Q: The target is a carrier domain-containing protein from Budviciaceae, possibly just one domain of it: MDYLQQSKTILSGCLSVPVDRIEADSTLEGLKPGLDSVTFASIMMEVERRVKKEVPAAEWLDLETAADLARILERHGRE

The starting binder is an antibody Fv: VH: EVQLQESGPSLVKPSQTLSLTCSVTGDPDSDDDMSWIRKFPGNKLEYMGYIRSDGRTVYHPSLKSRISITRDTSKNQHYLQLSSVTTEDTATYYCANEGQDYWGEGTLVTVSA VL: DIVLTQSPATLSVTPGDSVSLSCRASQSVFFMLHWYQQKSHESPRLLIKYIIFLMSGIPSRFSGSGSGTDFTLSINSVETEDFGMYFCQQSVGDHRTFGGGTKLEIK

Folding the sequences together gives this model.
Amino acid sequence: MDYLQQSKTILSGCLSVPVDRIEADSTLEGLKPGLDSVTFASIMMEVERRVKKEVPAAEWLDLETAADLARILERHGRE
Amino acid sequence: EVQLQESGPSLVKPSQTLSLTCSVTGDPDSDDDMSWIRKFPGNKLEYMGYIRSDGRTVYHPSLKSRISITRDTSKNQHYLQLSSVTTEDTATYYCANEGQDYWGEGTLVTVSA
Amino acid sequence: DIVLTQSPATLSVTPGDSVSLSCRASQSVFFMLHWYQQKSHESPRLLIKYIIFLMSGIPSRFSGSGSGTDFTLSINSVETEDFGMYFCQQSVGDHRTFGGGTKLEIK
Repeated sequence: MDYLQQSKTILSGCLSVPVDRIEADSTLEGLKPGLDSVTFASIMMEVERRVKKEVPAAEWLDLETAADLARILERHGRE
Repeated sequence: EVQLQESGPSLVKPSQTLSLTCSVTGDPDSDDDMSWIRKFPGNKLEYMGYIRSDGRTVYHPSLKSRISITRDTSKNQHYLQLSSVTTEDTATYYCANEGQDYWGEGTLVTVSA
Repeated sequence: DIVLTQSPATLSVTPGDSVSLSCRASQSVFFMLHWYQQKSHESPRLLIKYIIFLMSGIPSRFSGSGSGTDFTLSINSVETEDFGMYFCQQSVGDHRTFGGGTKLEIK
């Protein structure tokens, strides 16, 4: 599984940003300045839909970059 | 479809240990949390605790000295033990993955002499 | 520990009324506030996840709002199948907790 590519795909859809503009170190705030709570929650919902489990709150609070989201996907990913 | 079903005694005497089993059937294709939640007379819900796929447990602080949540992954079963029960532990007990909206039917346990 | 306080404890309404149910947290719960419904003789069910997201199959007359510590569940034009208990739940702490519940009952 290419979790970084999945992360970029999720961020592209939820933030309305072309996937080719997203790098591993891109921050969510940098991709979408003024990121609101609805948009952030849509990312959480999409990740949990894909991994089919709840992700612990602490992991969401530490999320800054596309690479961070990829690590969440990898940690909770399906086999 | 994932289904959850609680089983165990419906009557337990004070000071005994309440033991319940949650059986999981269907196609559970992810490791996920399993929670125990109870509803008291008077329609109050208490989140008792949960066990994660890696075996870590989290318990409500008021129950921490009396509660044990365990599982047997080979049987697709989860277990609740609550020691030293009193009449205040009379409730309907649910196993659930509530965040994915999977709930058992619930089982009423009465604690009475 | 995070205490969720729901008010009112009971709402008596006529079908067709619109209502709002309040949930106040003792400290910020970020986005980790969810709403559950429990009708008589049924198991609870998840209505709304992360403050505002309606679960599949939940009627659009339900909506959620709020942030931080103050949250609201709204039901626009209550239907007879809506009567029952409503609970908020937080999942930000070391352990998850429910609010004390609001009973929605027919007037």

A: Every structure and binding outcome here is a computed prediction, and none is measured.

Q: Is L:F53P expected to increase the binder's affinity for the target?

A: No, little change is expected. L:F53 lies in CDR-L2, against the target's helical A41, S42 and M45. (H: and L: mark the binder's heavy and light chains, each numbered sequentially; unprefixed residues are the target's.) Proline keeps A41 and M45 but loses S42, while L:Y50 picks up A41, so the aromatic ring seems dispensable. The starting design remains the baseline.

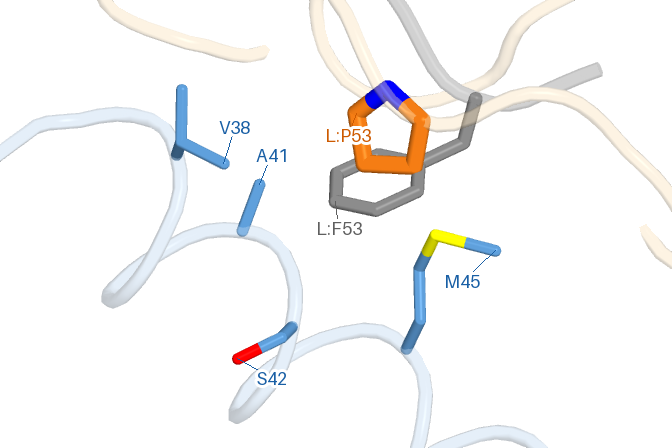
L:F53P near V38, A41, S42 and M45, with the old side chain gray, the new one orange and the target's residues blue. Throughout, dashed lines are the polar contacts of just the one model drawn; some don't hold up in repeat predictions, and the text doesn't count them.

Q: Suppose L:F30K were introduced. What would happen to binding?

A: It would probably weaken. In CDR-L1, L:F30 rests against L61, but with lysine the complex cannot be placed reliably. A charged side chain is plausibly a poor partner for leucine, though no new contacts can be trusted to show this. The baseline stands.

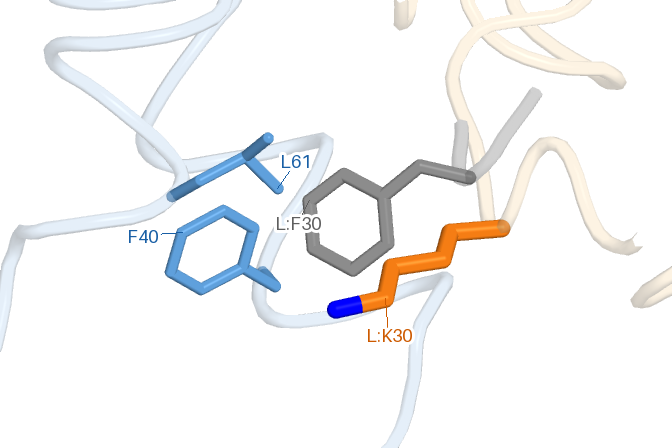
L:F30K with F40 and L61.

Q: Would L:M32F disrupt binding?

A: No, it is predicted to enhance binding greatly. L:M32, also in CDR-L1, touches M44, A57 and W60. Phenylalanine keeps all three and reaches L61, suggesting that its broad ring fills this hydrophobic patch better. Elsewhere, H:Q100 gains a hydrogen bond to the K52 backbone, and L:K49 loses its contact and salt bridge with E54. This candidate becomes the baseline.

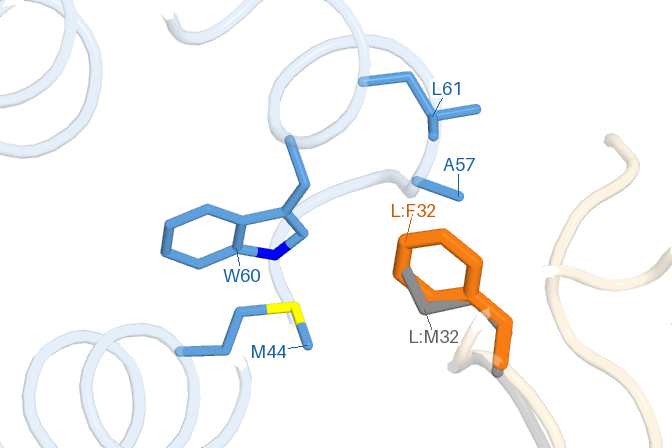
L:M32F with M44, A57, W60 and L61.

Q: Does L:F30Y undermine what the baseline already does well?

A: No, it is predicted to keep pace. Tyrosine meets L61 as phenylalanine does, so the ring appears to matter and the hydroxyl to be merely tolerated. L:F30 stays.

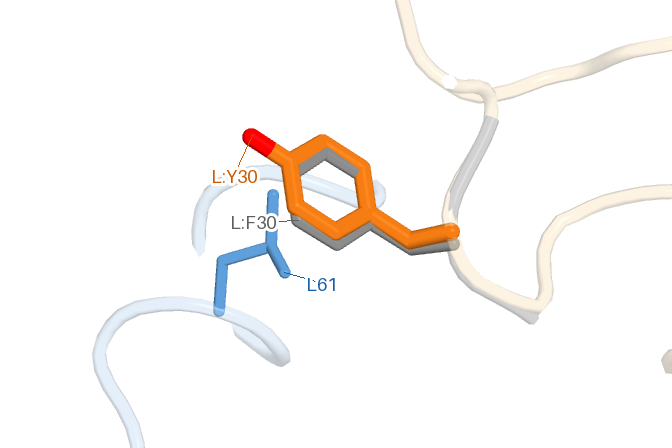
L:F30Y beside L61.

Q: Is binding lower or higher after L:F32Y?

A: Much lower, by prediction. Where phenylalanine nestles among M44, A57, W60 and L61, tyrosine yields no dependable model of the complex. The patch may have neither room nor a hydrogen-bonding partner for the hydroxyl. The change is dropped.

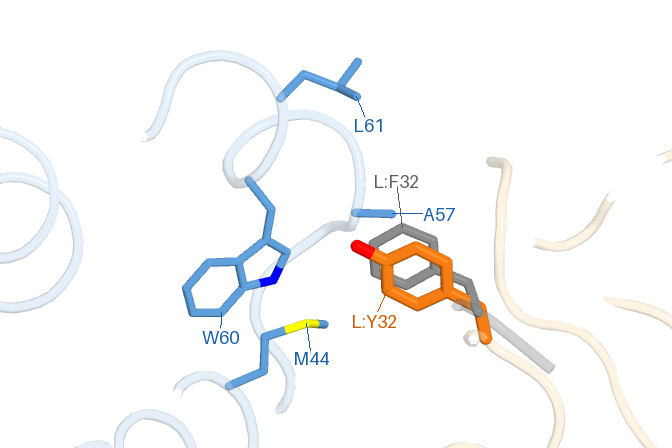
L:F32Y with M44, A57, W60 and L61.

Q: Is L:S91F harmful or helpful?

A: Harmful, the prediction suggests. L:S91, in CDR-L3, hydrogen-bonds to E54 on a target loop. Phenylalanine cannot do so and only grazes A57. L:H34 gains a hydrogen bond to E54, but that apparently fails to offset a bulky nonpolar group near an acid. Serine stays.

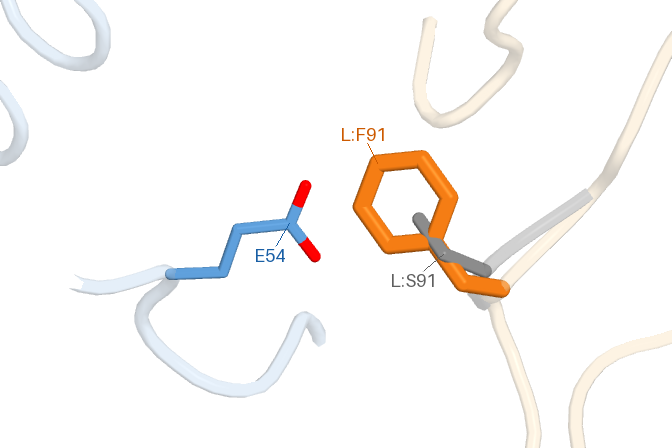
L:S91F beside E54.

Q: Is L:F31Y expected to increase affinity?

A: Yes, an increase is expected. Both rings lie against S37, F40 and M44 at this CDR-L1 position. The hydroxyl might suit the polar edge near S37, but the unchanged contacts do not explain the gain. L:Y31 joins the baseline.

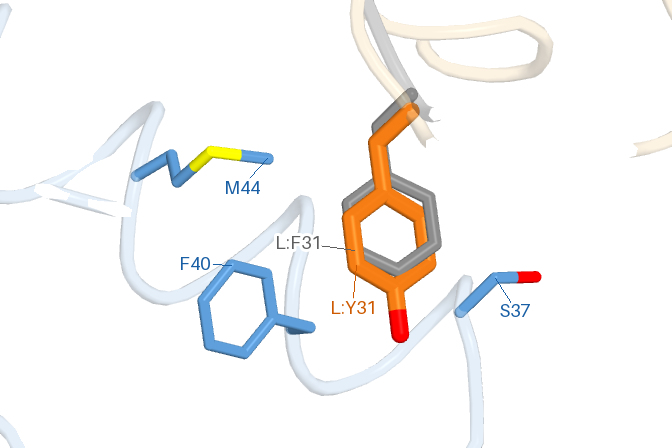
L:F31Y with S37, F40 and M44.

Q: What would happen to binding with L:I52T?

A: It would likely improve. Threonine keeps isoleucine's contact with V38, L:Y50 gains A41, and H:E98 no longer sits close to the like-charged E54. The smaller side chain may let CDR-L2 settle better against the helix. The change is carried forward.

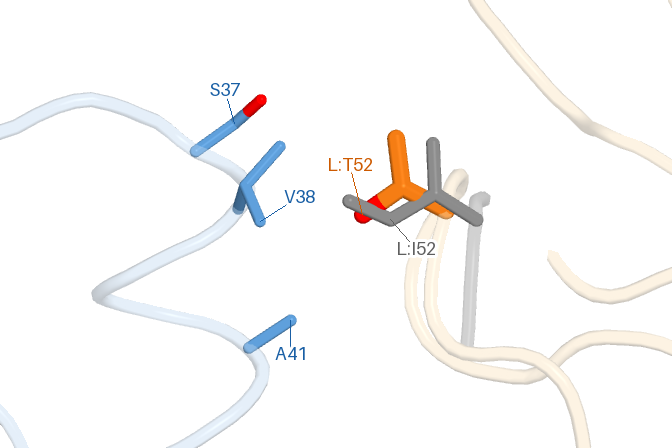
L:I52T with S37, V38 and A41.

Q: Would H:P28S + L:Y31I + L:V92L + L:R96T disrupt binding?

A: Yes, weaker binding is predicted. In CDR-L3, L:R96T removes a salt bridge to E54, while L:V92L still only brushes A57 and L61. L:Y31I keeps M44 but trades S37 and F40 for A41. H:28, in CDR-H1, makes no lasting contact either way. L:T52 also loses V38, and L:M55 loses M45. The missing salt bridge is a plausible cause, but no single change can be blamed. None is kept.

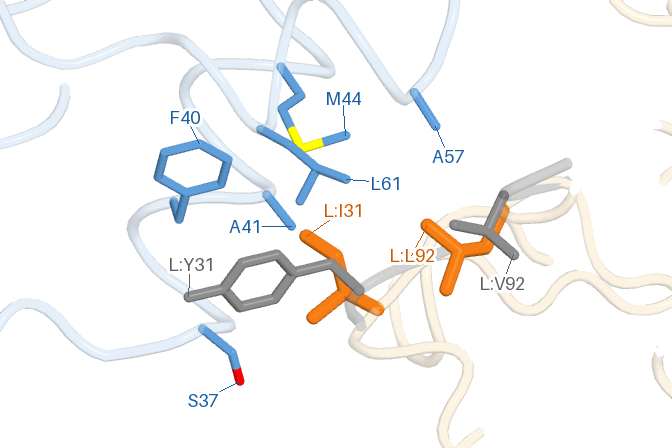
L:Y31I and L:V92L with S37, F40, A41, M44, A57 and L61.

Q: Does L:F32V undermine the baseline?

A: Yes, severely, according to the prediction. Valine touches only A57, giving up M44, W60 and L61, and seems too short to span the patch. L:F30 picks up F40 and W60, but L:R96 loses its salt bridge to E54. L:F32 stays.

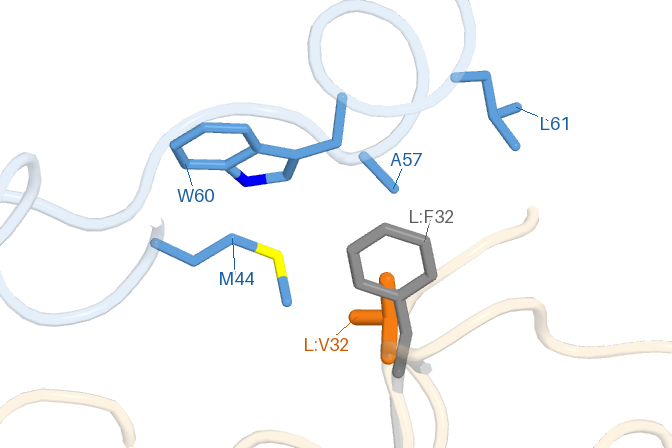
L:F32V with M44, A57, W60 and L61.

Q: Is binding lower or higher after L:S91K?

A: Neither; it is modelled as essentially the same. In the current baseline, serine only skims E54 and A57. Lysine forms a salt bridge with E54, but L:R96 loses its own, so one positive partner seems simply to replace another. The baseline holds.

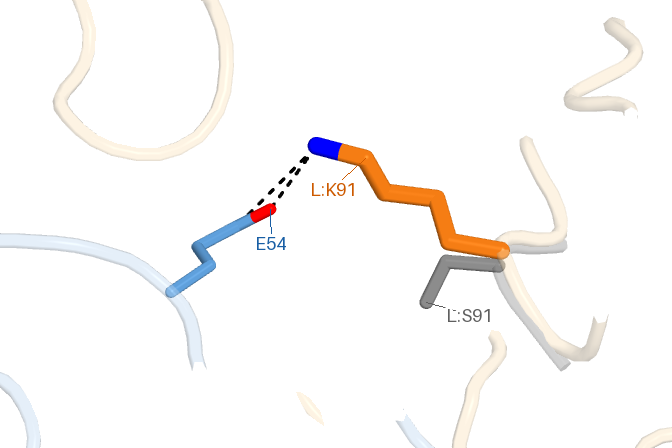
L:S91K beside E54.

Q: Is H:S30I harmful or helpful?

A: Neither, as far as the prediction shows. This CDR-H1 serine has no persistent target contact in the baseline, and isoleucine just grazes R78, probably too lightly to matter. It is not adopted.

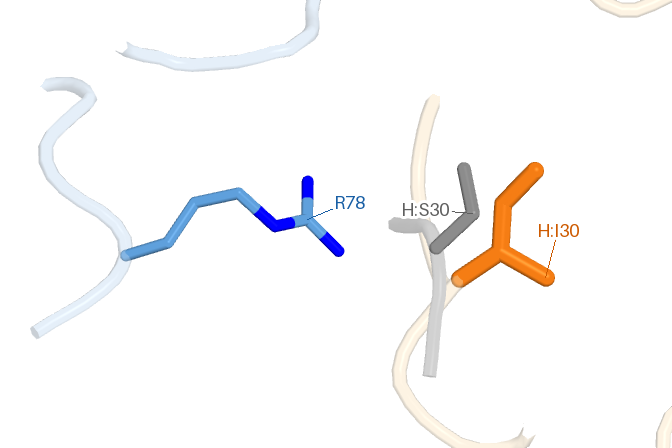
H:S30I near R78.

Q: Is L:Y50F expected to increase affinity?

A: No, a decrease is expected. Both rings contact A41, M44, M45 and E48 from CDR-L2, but only tyrosine hydrogen-bonds to E48. H:S53 gains a hydrogen bond to K53, while H:E98 again comes unfavorably close to E54. The hydroxyl appears to be a useful anchor, and L:Y50 stays.

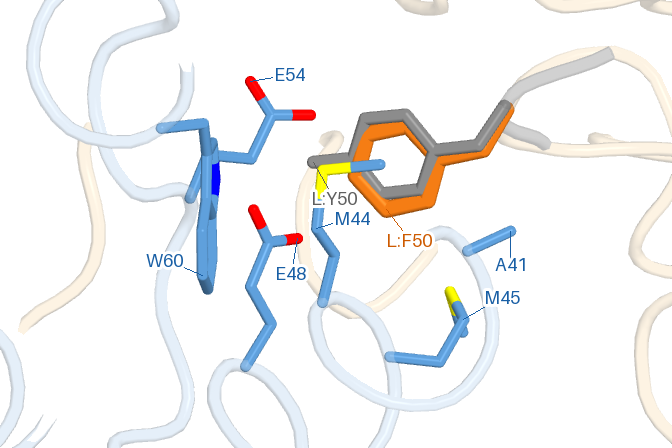
L:Y50F with A41, M44, M45, E48, E54 and W60.

Q: Suppose H:E98R + L:Y31I + L:F53Y + L:V92L were introduced. What then?

A: Binding would likely improve. In CDR-H3, H:E98 scarcely reaches E54, whereas arginine lies against E54 and P56, putting positive charge near the acid. L:I31 keeps tyrosine's S37, F40 and M44 and adds A41. L:Y53 retains A41, S42 and M45, L:L92 remains marginal, and L:K49 gains contact with E54.

The charge reversal is an attractive explanation, but nothing isolates it. L:Y31I and L:V92L also appear in the earlier, weaker combination, so their worth is unclear. All four changes enter the baseline.

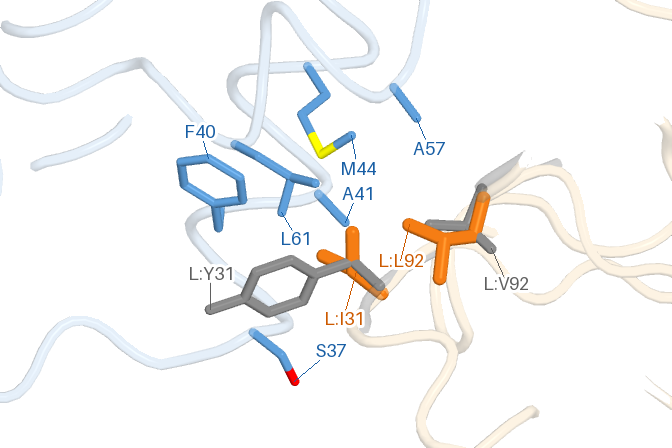
L:Y31I and L:V92L with S37, F40, A41, M44, A57 and L61.

Q: Would L:F32L + L:Y53H + L:M55W + L:S91T disrupt binding?

A: Yes, severe disruption is predicted. L:L32 keeps only A57, losing M44, W60 and L61, and L:H53 loses S42. L:W55, in CDR-L2, meets M45 as methionine does, and L:T91 is as peripheral as serine. L:F30 gains F40, but L:K49 stops packing against M45 and E54. The resemblance to L:F32V points toward the lost ring, though the other changes may contribute. The baseline is unchanged.

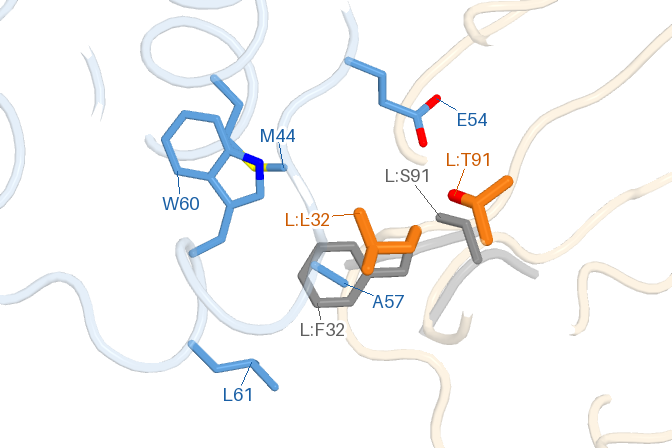
L:F32L and L:S91T with M44, E54, A57, W60 and L61.

Q: Does L:M55F undermine the baseline?

A: No, predicted binding holds level. Either side chain offers M45 a nonpolar surface, and the ring finds no additional partner. L:M55 stays.

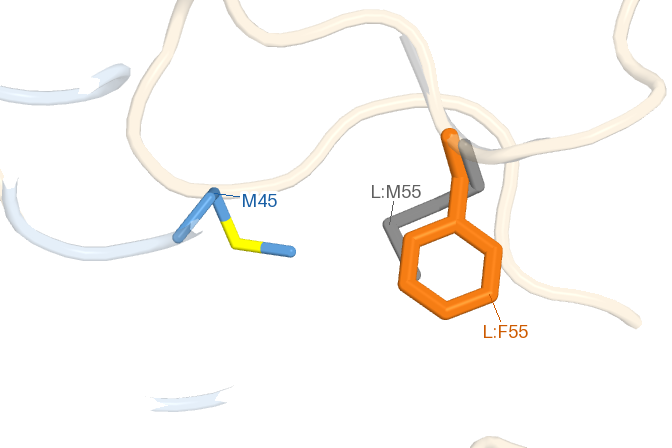
L:M55F beside M45.

Q: Is binding lower or higher after H:R98N + H:G99Y + L:I31D + L:L92P?

A: Lower, by prediction. H:N98 keeps E54 but gives up P56 and the positive charge. H:Y99 reaches E48, R49, K52 and K53, where glycine only brushes E54. L:D31 retains just F40, losing S37, A41 and M44, and L:P92 loses a faint contact with L61. An acid probably suits L:31's largely hydrophobic surroundings poorly, though the effects cannot be separated. None is carried forward.

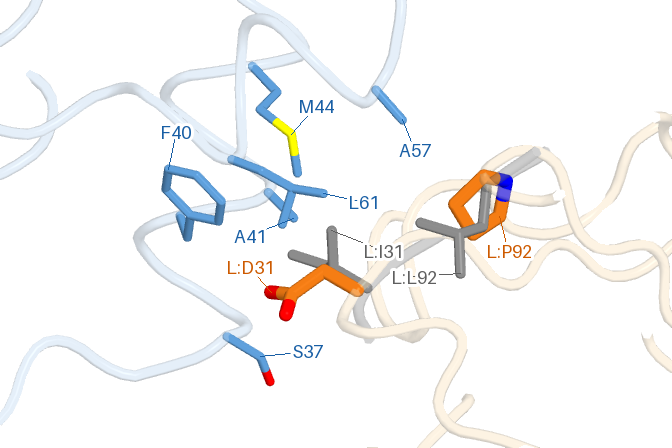
L:I31D and L:L92P with S37, F40, A41, M44, A57 and L61.

Q: Which design comes out best overall?

A: The one carrying H:E98R + L:F31I + L:M32F + L:I52T + L:F53Y + L:V92L. It is predicted to bind far better than the start, with a confidently modelled interface.

Its sequence is: VH: EVQLQESGPSLVKPSQTLSLTCSVTGDPDSDDDMSWIRKFPGNKLEYMGYIRSDGRTVYHPSLKSRISITRDTSKNQHYLQLSSVTTEDTATYYCANRGQDYWGEGTLVTVSA VL: DIVLTQSPATLSVTPGDSVSLSCRASQSVFIFLHWYQQKSHESPRLLIKYITYLMSGIPSRFSGSGSGTDFTLSINSVETEDFGMYFCQQSLGDHRTFGGGTKLEIK

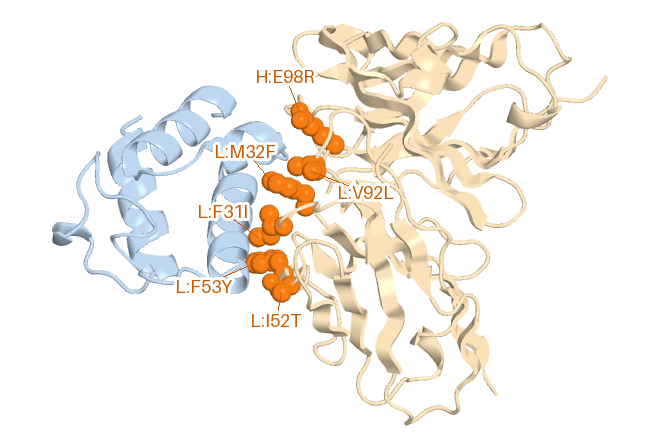
The whole final complex, with the target pale blue, the binder pale orange and side chains that differ from the start as orange spheres.

Q: What does this target want from a binder?

A: The predictions favor hydrophobic coverage of its helices, mainly by the light chain. The clearest preference is phenylalanine at L:32, spanning M44, A57, W60 and L61. Beside it, they favor an aromatic ring at L:30 against L61, and tyrosine or, in the final combination, isoleucine at L:31 against F40 and M44. L:50 does best as tyrosine, hydrogen-bonded to E48, and L:52 as threonine beside V38. L:53 and L:55 are more forgiving.

Positive side chains appear to suit the acidic edge: in the final model, the framework residue L:K49 forms salt bridges with E48 and E54, L:R96 pairs with E54, and H:R98 lies alongside. Adding lysine at L:91 seems only to swap partners.

The predictions argue against shrinking L:F32 or giving it a hydroxyl, removing the hydroxyl of L:Y50, and placing phenylalanine at L:91 or lysine at L:30. Less certainly, they also disfavor an acid at L:31 and the loss of positive charge around E54.